# Reading an antibody interface on a tautomerase-like protein

The target is a 4-oxalocrotonate tautomerase-like domain-containing protein from bacteria, and the sequence may cover one domain of it. Enzymes of this family are small and typically use an N-terminal proline in catalysis. The binder is an antibody Fv, with a heavy chain (HC) and a light chain (LC). Every structure, contact and ranking described here was computed by a model, and none was measured in a laboratory.

Target sequence: MPHVIVKLYPGRSEQQKQALAKALTEAVMHTLNSAEDSVSVGIEDVAANDWTAKVYGPDIVDKAATIYKKPGYEPQ

Starting design: VH: QVQLVQSGAEVKKPGSSVKVSCKASGGTLYNYYVSWVRQAPGQGLEWMGGILPIIDAANYAQKFQGRVTITADESTSTAYMELSSLRSEDTAVYYCARKESLLLSEKENIIWGQGTMVTVSS VL: DIQMTQSPSTLSASVGDRVTITCRASQSISSYLAWYQQKPGKAPKLLIYKASSLQSGVPSRFSGSGSGTEFTLTISSLQPDDFATYYCQQYLYVLLTFGGGTKVEIK

Here is the predicted structure of the unmutated complex.
Amino acid sequence: MPHVIVKLYPGRSEQQKQALAKALTEAVMHTLNSAEDSVSVGIEDVAANDWTAKVYGPDIVDKAATIYKKPGYEPQ
Amino acid sequence: QVQLVQSGAEVKKPGSSVKVSCKASGGTLYNYYVSWVRQAPGQGLEWMGGILPIIDAANYAQKFQGRVTITADESTSTAYMELSSLRSEDTAVYYCARKESLLLSEKENIIWGQGTMVTVSS
Amino acid sequence: DIQMTQSPSTLSASVGDRVTITCRASQSISSYLAWYQQKPGKAPKLLIYKASSLQSGVPSRFSGSGSGTEFTLTISSLQPDDFATYYCQQYLYVLLTFGGGTKVEIK
Repeated sequence: MPHVIVKLYPGRSEQQKQALAKALTEAVMHTLNSAEDSVSVGIEDVAANDWTAKVYGPDIVDKAATIYKKPGYEPQ
Repeated sequence: QVQLVQSGAEVKKPGSSVKVSCKASGGTLYNYYVSWVRQAPGQGLEWMGGILPIIDAANYAQKFQGRVTITADESTSTAYMELSSLRSEDTAVYYCARKESLLLSEKENIIWGQGTMVTVSS
Repeated sequence: DIQMTQSPSTLSASVGDRVTITCRASQSISSYLAWYQQKPGKAPKLLIYKASSLQSGVPSRFSGSGSGTEFTLTISSLQPDDFATYYCQQYLYVLLTFGGGTKVEIK
């Protein structure tokens, strides 16, 4: 039951989000041999002012052992 | 009107390897799933594996795991299937096929190559 | 791997007959089942996808039914062009599997 969570700054269109969800579903299916119905994709806008506290800290720093592709940035 | 054009027939000795090519003419393979299916004389269809080139995701049937390698070259719109340690029971026609849809909820369409005969004999 | 068991392996029929071919999956594949027709020396041709959806250009005498583990291909009135071998295939997962095939022969 793969569940993909994408967090990003606000401003992307509904059409862009739909296209991203489709592409991520396809990638999970073909990389992990997952049935389409088993895959879910959530896309969550996070304000730039909240990024460090809500994303960078808890999801990247605190869970560093789970990061398979590291960010090329550090928070301001 | 994409066509899949496969390399020509091959005669191989047991223990050797074969590499069959599948070129998309009038289109691309990059963002499509490409399967390889074989059929021994008088026998049924047998799926061997496939690749989604854009993410370099290759999948293999358990029977062929360790003997088959499937790759793609985006610059030439060509997929390859290499089968090693050949035996007489590997004598078959080898097909490539391109699936139009990557999601199961969408309409299915598939384009087949013409097939490549590989004969394994001593 | 999901195993697909197809029956019968060979079927003799006359033009005009109603032909029924069955396919059983070793586990549920929902409705993600395709039917292919193949004639000697040619690549397979997709007839039906998602168990019951008729591919464009395929005659309406072909129909598919079933879900879960049991599926049926029906030819309502067999025509001369329909003497061929038919394969089911599950595609719920990327690791595809075919049934063993059913050869439909002239009686």

Residues are numbered sequentially along each chain shown, not by an antibody scheme.

The target site combines a helical face (K22, T25, E26, A27, M29, H30, T31, E36 and D37) with a short loop (N33, S34 and A35). It is a mixed surface: K22 is basic, E26, E36 and D37 are acidic, M29 and A27 offer nonpolar area, and N33 is polar but uncharged. The starting design had no dependable predicted placement on this site, so its own contacts could not be read. It served as the first current lead.

## The LC CDR-L3 loop at position 92

The first candidate carried one replacement in CDR-L3, LC L92->N, and it ranked worse than the starting design. Asparagine is polar where leucine is nonpolar, but neither version had a reliable predicted pose. The contacts therefore don't explain the drop, and the starting design remained the current lead.

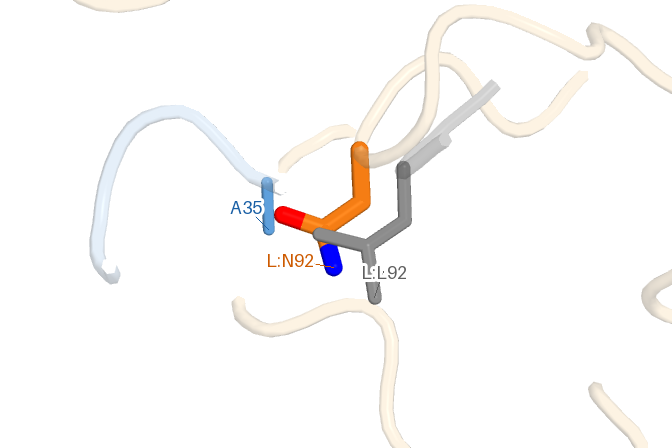
Close-up of LC L92->N near target residue A35, with the old side chain in gray, the new one in orange and the target in blue. In every panel, a dashed line is a polar contact in that particular model; the text follows the consensus of the predictions, so the two can differ.

The second candidate combined HC Y33->V in CDR-H1, HC N109->T in CDR-H3 and LC L92->N. It also ranked worse than the starting design. Valine gave up tyrosine's aromatic ring and threonine replaced one small polar residue with another, but again no trustworthy pose existed before or after. Nothing here separates the three replacements, and the lead was unchanged.

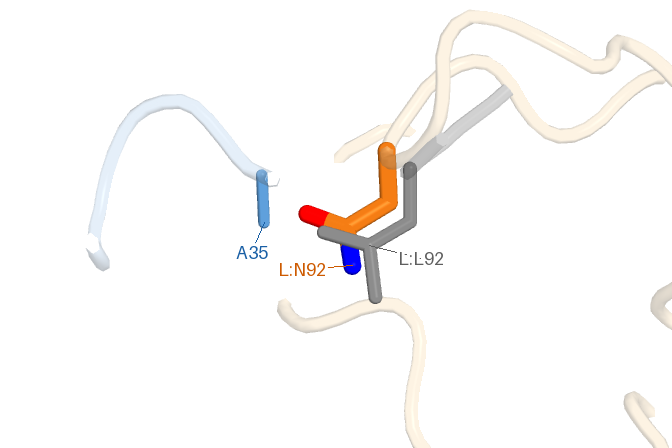
Close-up of LC L92->N in the three-replacement candidate, with target residue A35 drawn.

## The HC CDR-H3 loop over K22, M29 and E36

The next candidate changed a single CDR-H3 residue, HC L104->P. It ranked better than the starting design and became the current lead. The model now placed the binder with confidence, and P104 sat against target residues M29 and E36. A compact, nonpolar proline plausibly suits the surface of M29. Leucine is nonpolar too, however, so the contacts alone don't say why proline did better.

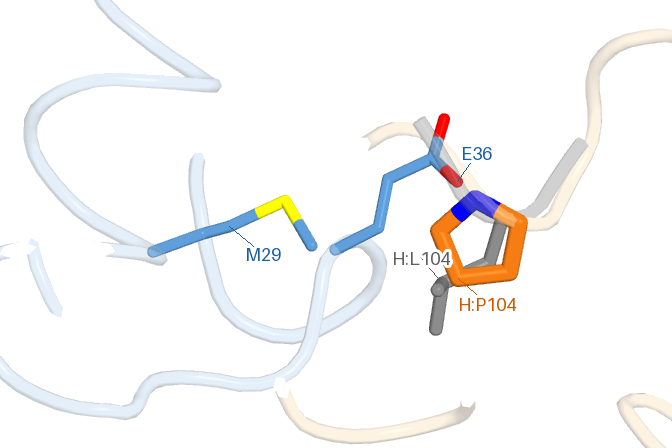
Close-up of HC L104->P, with target residues M29 and E36 drawn.

With P104 in place, a candidate paired HC Y33->L with HC L103->E, and it ranked far worse. In the lead, Y33 rested on the target's H30, while L103 was buried among K22, T25, E26 and E36. The candidate had no dependable pose, so neither new side chain could be assigned a contact. One likely factor is that glutamate put a negative charge close to the acidic E26 and E36, though the loss of Y33 may have contributed. The P104 design stayed the lead.

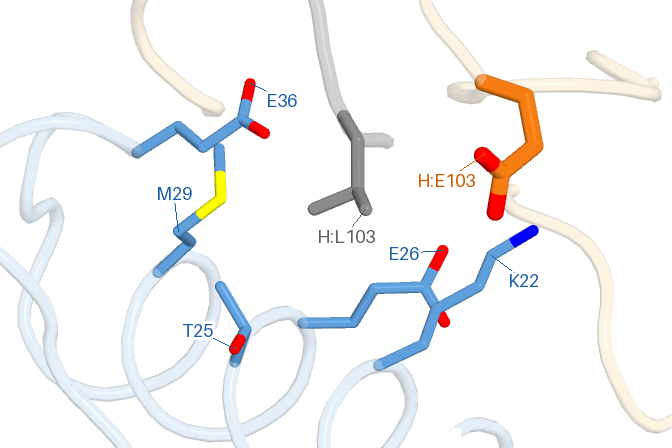
Close-up of HC L103->E laid onto the earlier design's pose, with target residues K22, T25, E26, M29 and E36 drawn.

Two neighbours changed together in the following candidate, HC L103->F and HC P104->K, and its predicted binding was far weaker. L103 had contacted K22, T25, E26 and E36, and P104 had contacted M29 and E36. Neither replacement kept a readable position. Phenylalanine is bulkier than leucine and may have fitted poorly, while lysine's charge would do little for M29. The two effects can't be told apart, and the lead was kept.

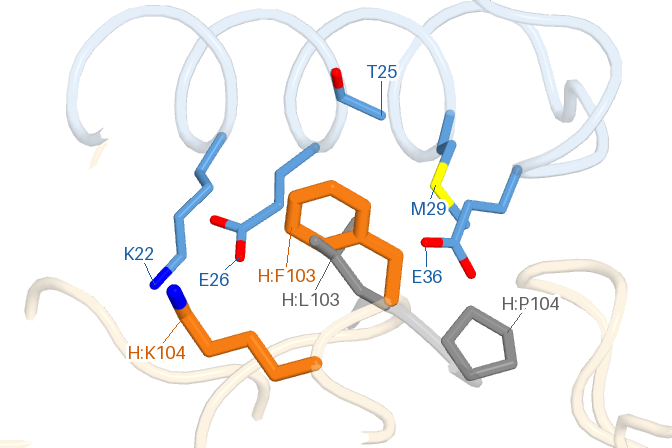
Close-up of HC L103->F and HC P104->K, with target residues K22, T25, E26, M29 and E36 drawn.

## Contacts with M29, H30 and E36 from both chains

On the light chain, a candidate made the single CDR-L3 replacement LC V94->E. It ranked worse than the current lead, which was retained. V94 had nestled against the target's M29, H30 and N33, and the model lost its confident placement once glutamate was there. The probable reason is polarity: a charged side chain is a poor substitute for a nonpolar one beside M29.

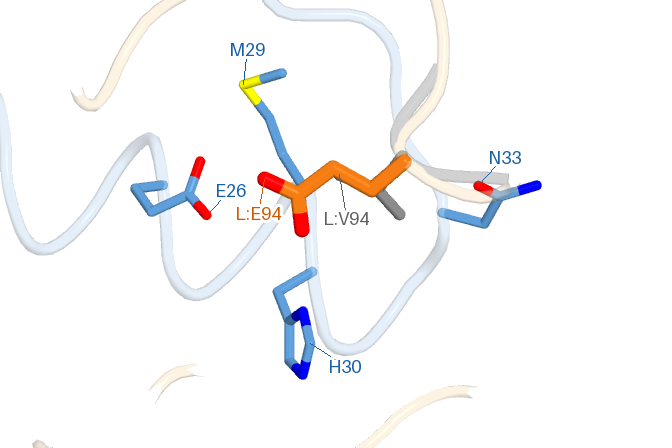
Close-up of LC V94->E, with target residues E26, M29, H30 and N33 drawn.

A heavy-chain candidate then joined HC Y33->A with two CDR-H2 replacements, HC G50->R and HC A57->R, and it ranked far worse. In the lead all three positions lay near H30: Y33 packed against it, G50 only grazed it, and A57 made a hydrogen bond to it through its own backbone. No confident pose survived. Two long, charged arginines in place of very small residues may have crowded this area, but the trio was tested only together. The lead did not change.

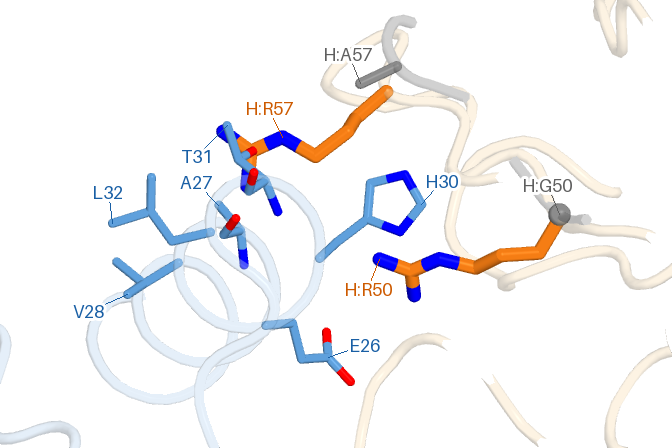
Close-up of HC A57->R and HC G50->R laid onto the earlier design's pose, with target residues E26, A27, V28, H30, T31 and L32 drawn.

In CDR-H3, the lone replacement HC S105->P ranked far worse. S105 had held E36 with two hydrogen bonds, one from its backbone and one from its side chain. Proline has no side-chain hydroxyl, so it could not replace the second of these, which probably contributed to the fall. The candidate lacked a dependable pose, and S105 stayed in the lead.

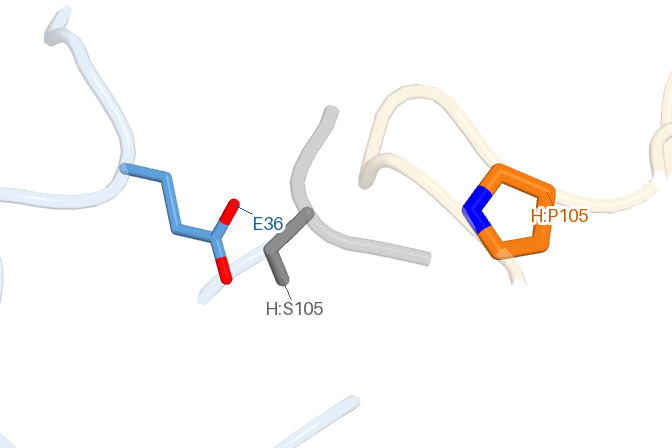
Close-up of HC S105->P laid onto the earlier design's pose, with target residue E36 drawn.

## CDR-H2 beside H30, and the edges at K22 and N33

HC L52->F, a single replacement in CDR-H2, ranked about level with the current lead, so the lead was not updated. L52 had touched E26 and H30, whereas F52 kept only H30. Around it, HC L102 gained packing on H30 and LC V94 gained a backbone hydrogen bond to N33. Backbone bonds from HC A57 to H30 and from HC L102 to E26 disappeared, as did HC L103's contact with T25. These gains and losses may have roughly cancelled.

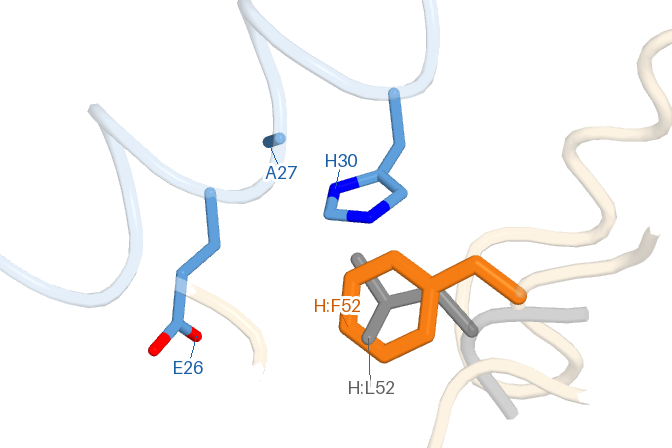
Close-up of HC L52->F, with target residues E26, A27 and H30 drawn.

At the far end of the CDR-H3 contact, HC E106->N alone ranked worse, and the lead stood. E106 had packed on the target's K22 and formed a salt bridge with it. Asparagine carries no charge and cannot make that salt bridge, which is a reasonable explanation for the lower rank, although the candidate had no reliable pose to inspect.

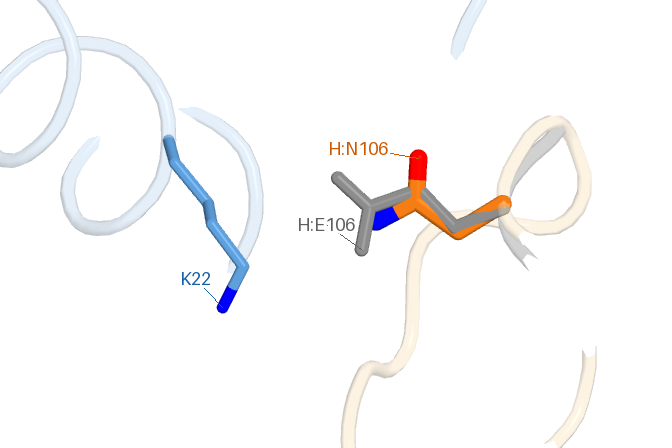
Close-up of HC E106->N, with target residue K22 drawn.

HC A57->I in CDR-H2 was then combined with LC S53->K in CDR-L2, and the candidate ranked about the same as the lead, which was kept. A57's backbone bond to H30 gave way to light contact with H30 and T31. Position 53 of the light chain had no lasting contact with the target in either form. Elsewhere, HC L102 gained packing on H30 and LC V94 a backbone bond to N33, while HC L52 and HC L102 lost their contacts with E26, and HC E106 lost its packing on K22. Again, the exchanges may have offset one another.

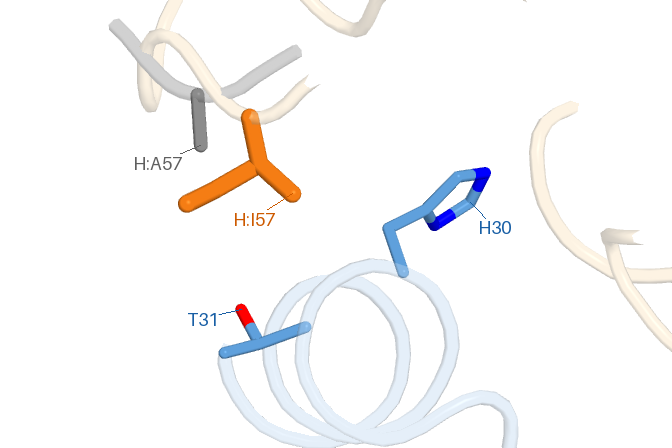
Close-up of HC A57->I, with target residues H30 and T31 drawn.

Position 57 changed again in a candidate with HC A57->V and LC L95->T, the latter in CDR-L3. It ranked better and became the current lead. V57 made the same light contact with H30 and T31 that isoleucine had, and the shifts elsewhere also matched those of the isoleucine candidate. What differed was T95: it kept leucine's backbone bond to N33 and its packing there, and added a side-chain hydrogen bond to N33. A polar threonine beside a polar asparagine is a plausible source of the gain, though L95->T was never tested alone.

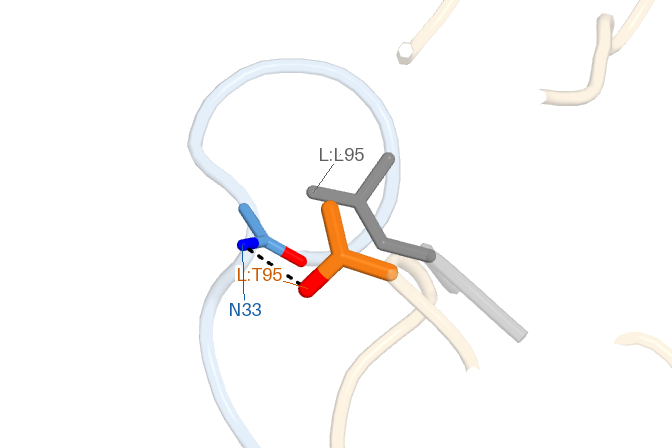
Close-up of LC L95->T, with target residue N33 drawn.

## The CDR-H3 core and its LC neighbours

Three CDR-H3 replacements came together next: HC L102->Y, HC P104->W and HC S105->N. The candidate ranked far worse. The lead had L102 on E26 and H30, P104 on M29 and E36, and S105 hydrogen-bonded to E36, and none of these contacts could be traced afterwards. Two large aromatic rings in place of smaller side chains may have been too bulky, but the set can't be untangled. The lead carried on unchanged.

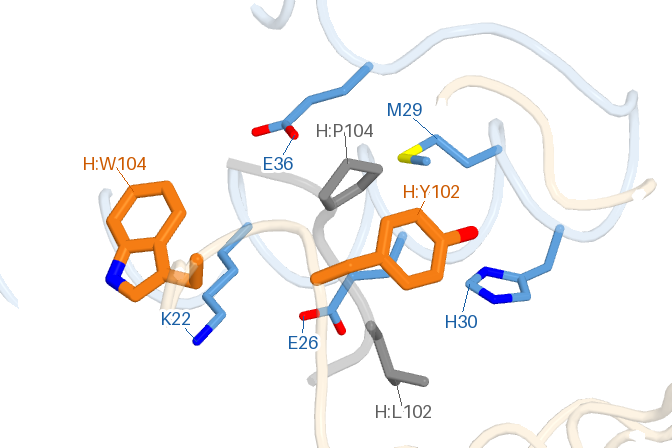
Close-up of HC P104->W and HC L102->Y laid onto the earlier design's pose, with target residues K22, E26, M29, H30 and E36 drawn.

A candidate with HC L102->V and LC Y93->K ranked better and became the current lead. V102 moved its packing from E26 and H30 to K22 and E26. K93 kept only N33, where Y93 had also covered S34 and A35. Other residues gained: HC L52 packed on E26, HC V57 on H30, and LC Y32 hydrogen-bonded to D37. The smaller valine may have let its neighbours settle closer, but either replacement could have been responsible.

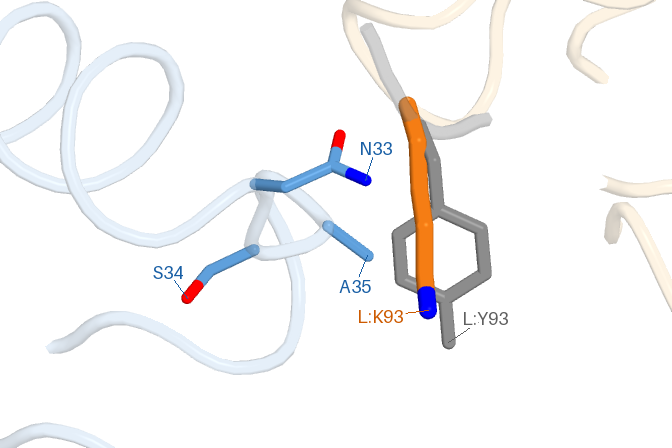
Close-up of LC Y93->K, with target residues N33, S34 and A35 drawn.

HC Y33->F, HC P104->Y and HC E106->I were then made together, and predicted binding was far weaker. The lead's Y33 packed on H30, P104 on M29 and E36, and E106 held its salt bridge with K22. Isoleucine is uncharged and cannot keep that bridge, a likely part of the loss. With no confident pose, the share owed to each replacement stayed unknown, and the lead held.

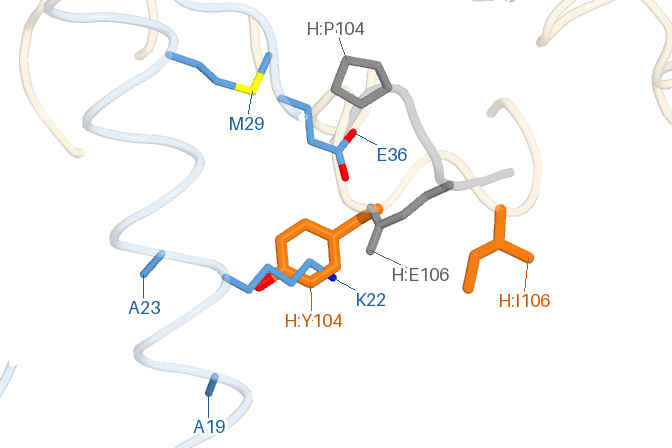
Close-up of HC P104->Y and HC E106->I laid onto the earlier design's pose, with target residues A19, K22, A23, M29 and E36 drawn.

The pair HC L52->H and HC P104->Y also ranked far worse, leaving the lead in place. H52 kept H30 but lost E26, and Y104 held no lasting contact in place of proline's hold on M29 and E36. HC V57 came off H30, and HC V102 lost both K22 and E26. New contacts formed, from HC I55 to H30, HC S101 to E26 and HC L103 to M29, but they evidently did not compensate. Tyrosine's size may have displaced the loop, though histidine could have contributed.

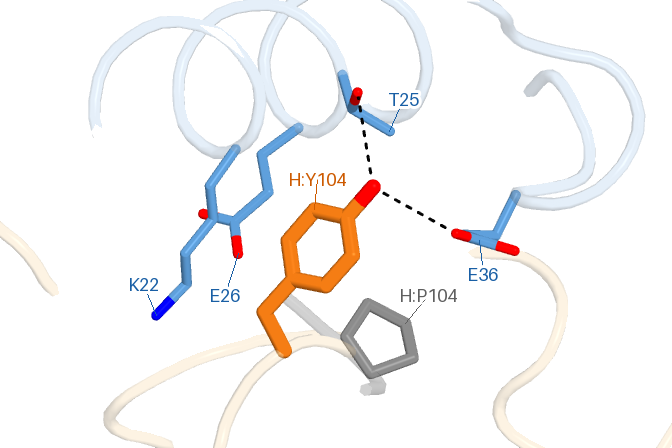
Close-up of HC P104->Y, with the old binder laid onto the new pose and target residues K22, T25, E26 and E36 drawn.

## CDR-H1 and CDR-H2 around A27 and H30

The next candidate brought together HC Y33->A, HC S101->G and LC L92->N. It ranked better and became the current lead. A33 only brushed H30, where Y33 had packed, and position 101 had no steady contact before or after. L92 had packed on A35, while N92 lightly touched M29, S34, A35 and E36. LC S30 gained a hydrogen bond to D37, and LC K93 gained packing on A35. The polar asparagine may suit this mixed patch, but the gain belongs to the set as a whole.

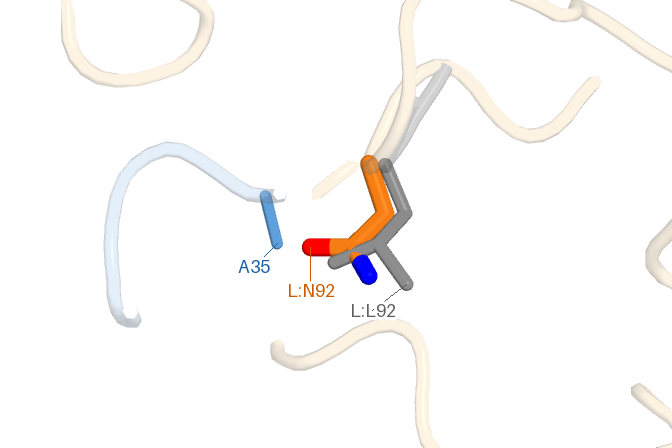
Close-up of LC L92->N, with target residue A35 drawn.

Two CDR-H2 replacements, HC L52->M and HC I55->T, made up another candidate, which ranked far worse than the lead. M52 kept leucine's contacts with E26 and H30. I55 had packed on A27, but T55 only skimmed T31, and HC V57 lost its packing on H30. The contacts point towards position 55, where threonine is smaller and more polar than isoleucine, without proving it.

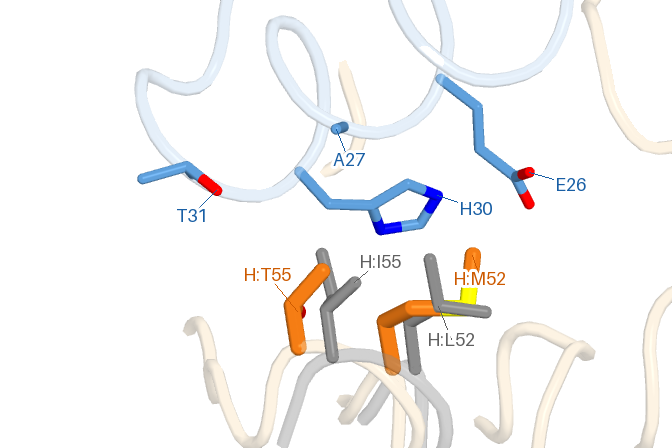
Close-up of HC L52->M and HC I55->T, with target residues E26, A27, H30 and T31 drawn.

The overall best was therefore the candidate that introduced HC Y33->A, HC S101->G and LC L92->N on top of the earlier accepted replacements. It ranked far better than the starting design, with a confident predicted interface.

Best design: VH: QVQLVQSGAEVKKPGSSVKVSCKASGGTLYNYAVSWVRQAPGQGLEWMGGILPIIDVANYAQKFQGRVTITADESTSTAYMELSSLRSEDTAVYYCARKEGVLPSEKENIIWGQGTMVTVSS VL: DIQMTQSPSTLSASVGDRVTITCRASQSISSYLAWYQQKPGKAPKLLIYKASSLQSGVPSRFSGSGSGTEFTLTISSLQPDDFATYYCQQYNKVTLTFGGGTKVEIK

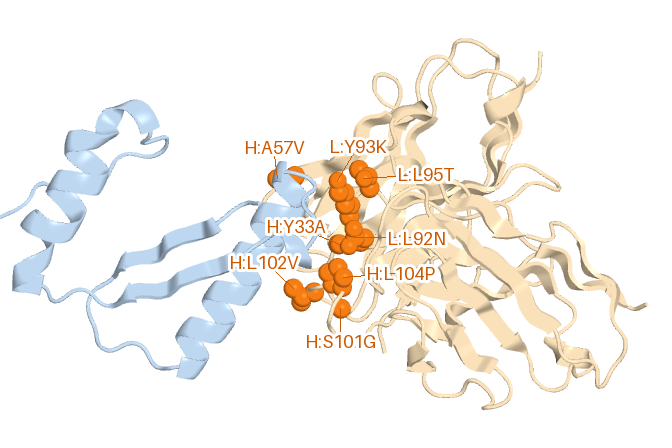
The whole final complex, with the target in pale blue, the binder in pale orange and the side chains that differ from the start as orange spheres.

## What this target wants from a binder

The predictions favor a CDR-H3 that combines nonpolar packing with a few well-placed polar contacts. L103 sits among K22, T25, E26 and E36, and both glutamate and phenylalanine there appeared in far weaker candidates, always with a partner change. At 104, proline beat leucine on its own, while lysine, tryptophan and tyrosine all featured in poor combinations. S105 is best left to bond E36, since proline alone was very costly. E106 should keep its negative charge for K22. Valine served well at 102, although its gain was shared with LC Y93->K.

In CDR-H2, the predictions favor nonpolar side chains: leucine at 52, with phenylalanine about as good, isoleucine at 55 against A27, and valine at 57. N59, never varied, used its side chain to bond the backbone of H30. Arginines at 50 and 57 are best avoided, though they were tested only together and alongside Y33->A. A tyrosine at 33 was not essential, since alanine there was part of the best design.

From the light chain, V94 should stay nonpolar for M29, H30 and N33, and T95 offers N33 a hydrogen bond. K93 packs on N33 and A35, while S30 and Y32, neither of them varied, bond D37. Asparagine at 92 depended on context: it ranked worse alone in the starting design, yet belonged to the set that gave the best one.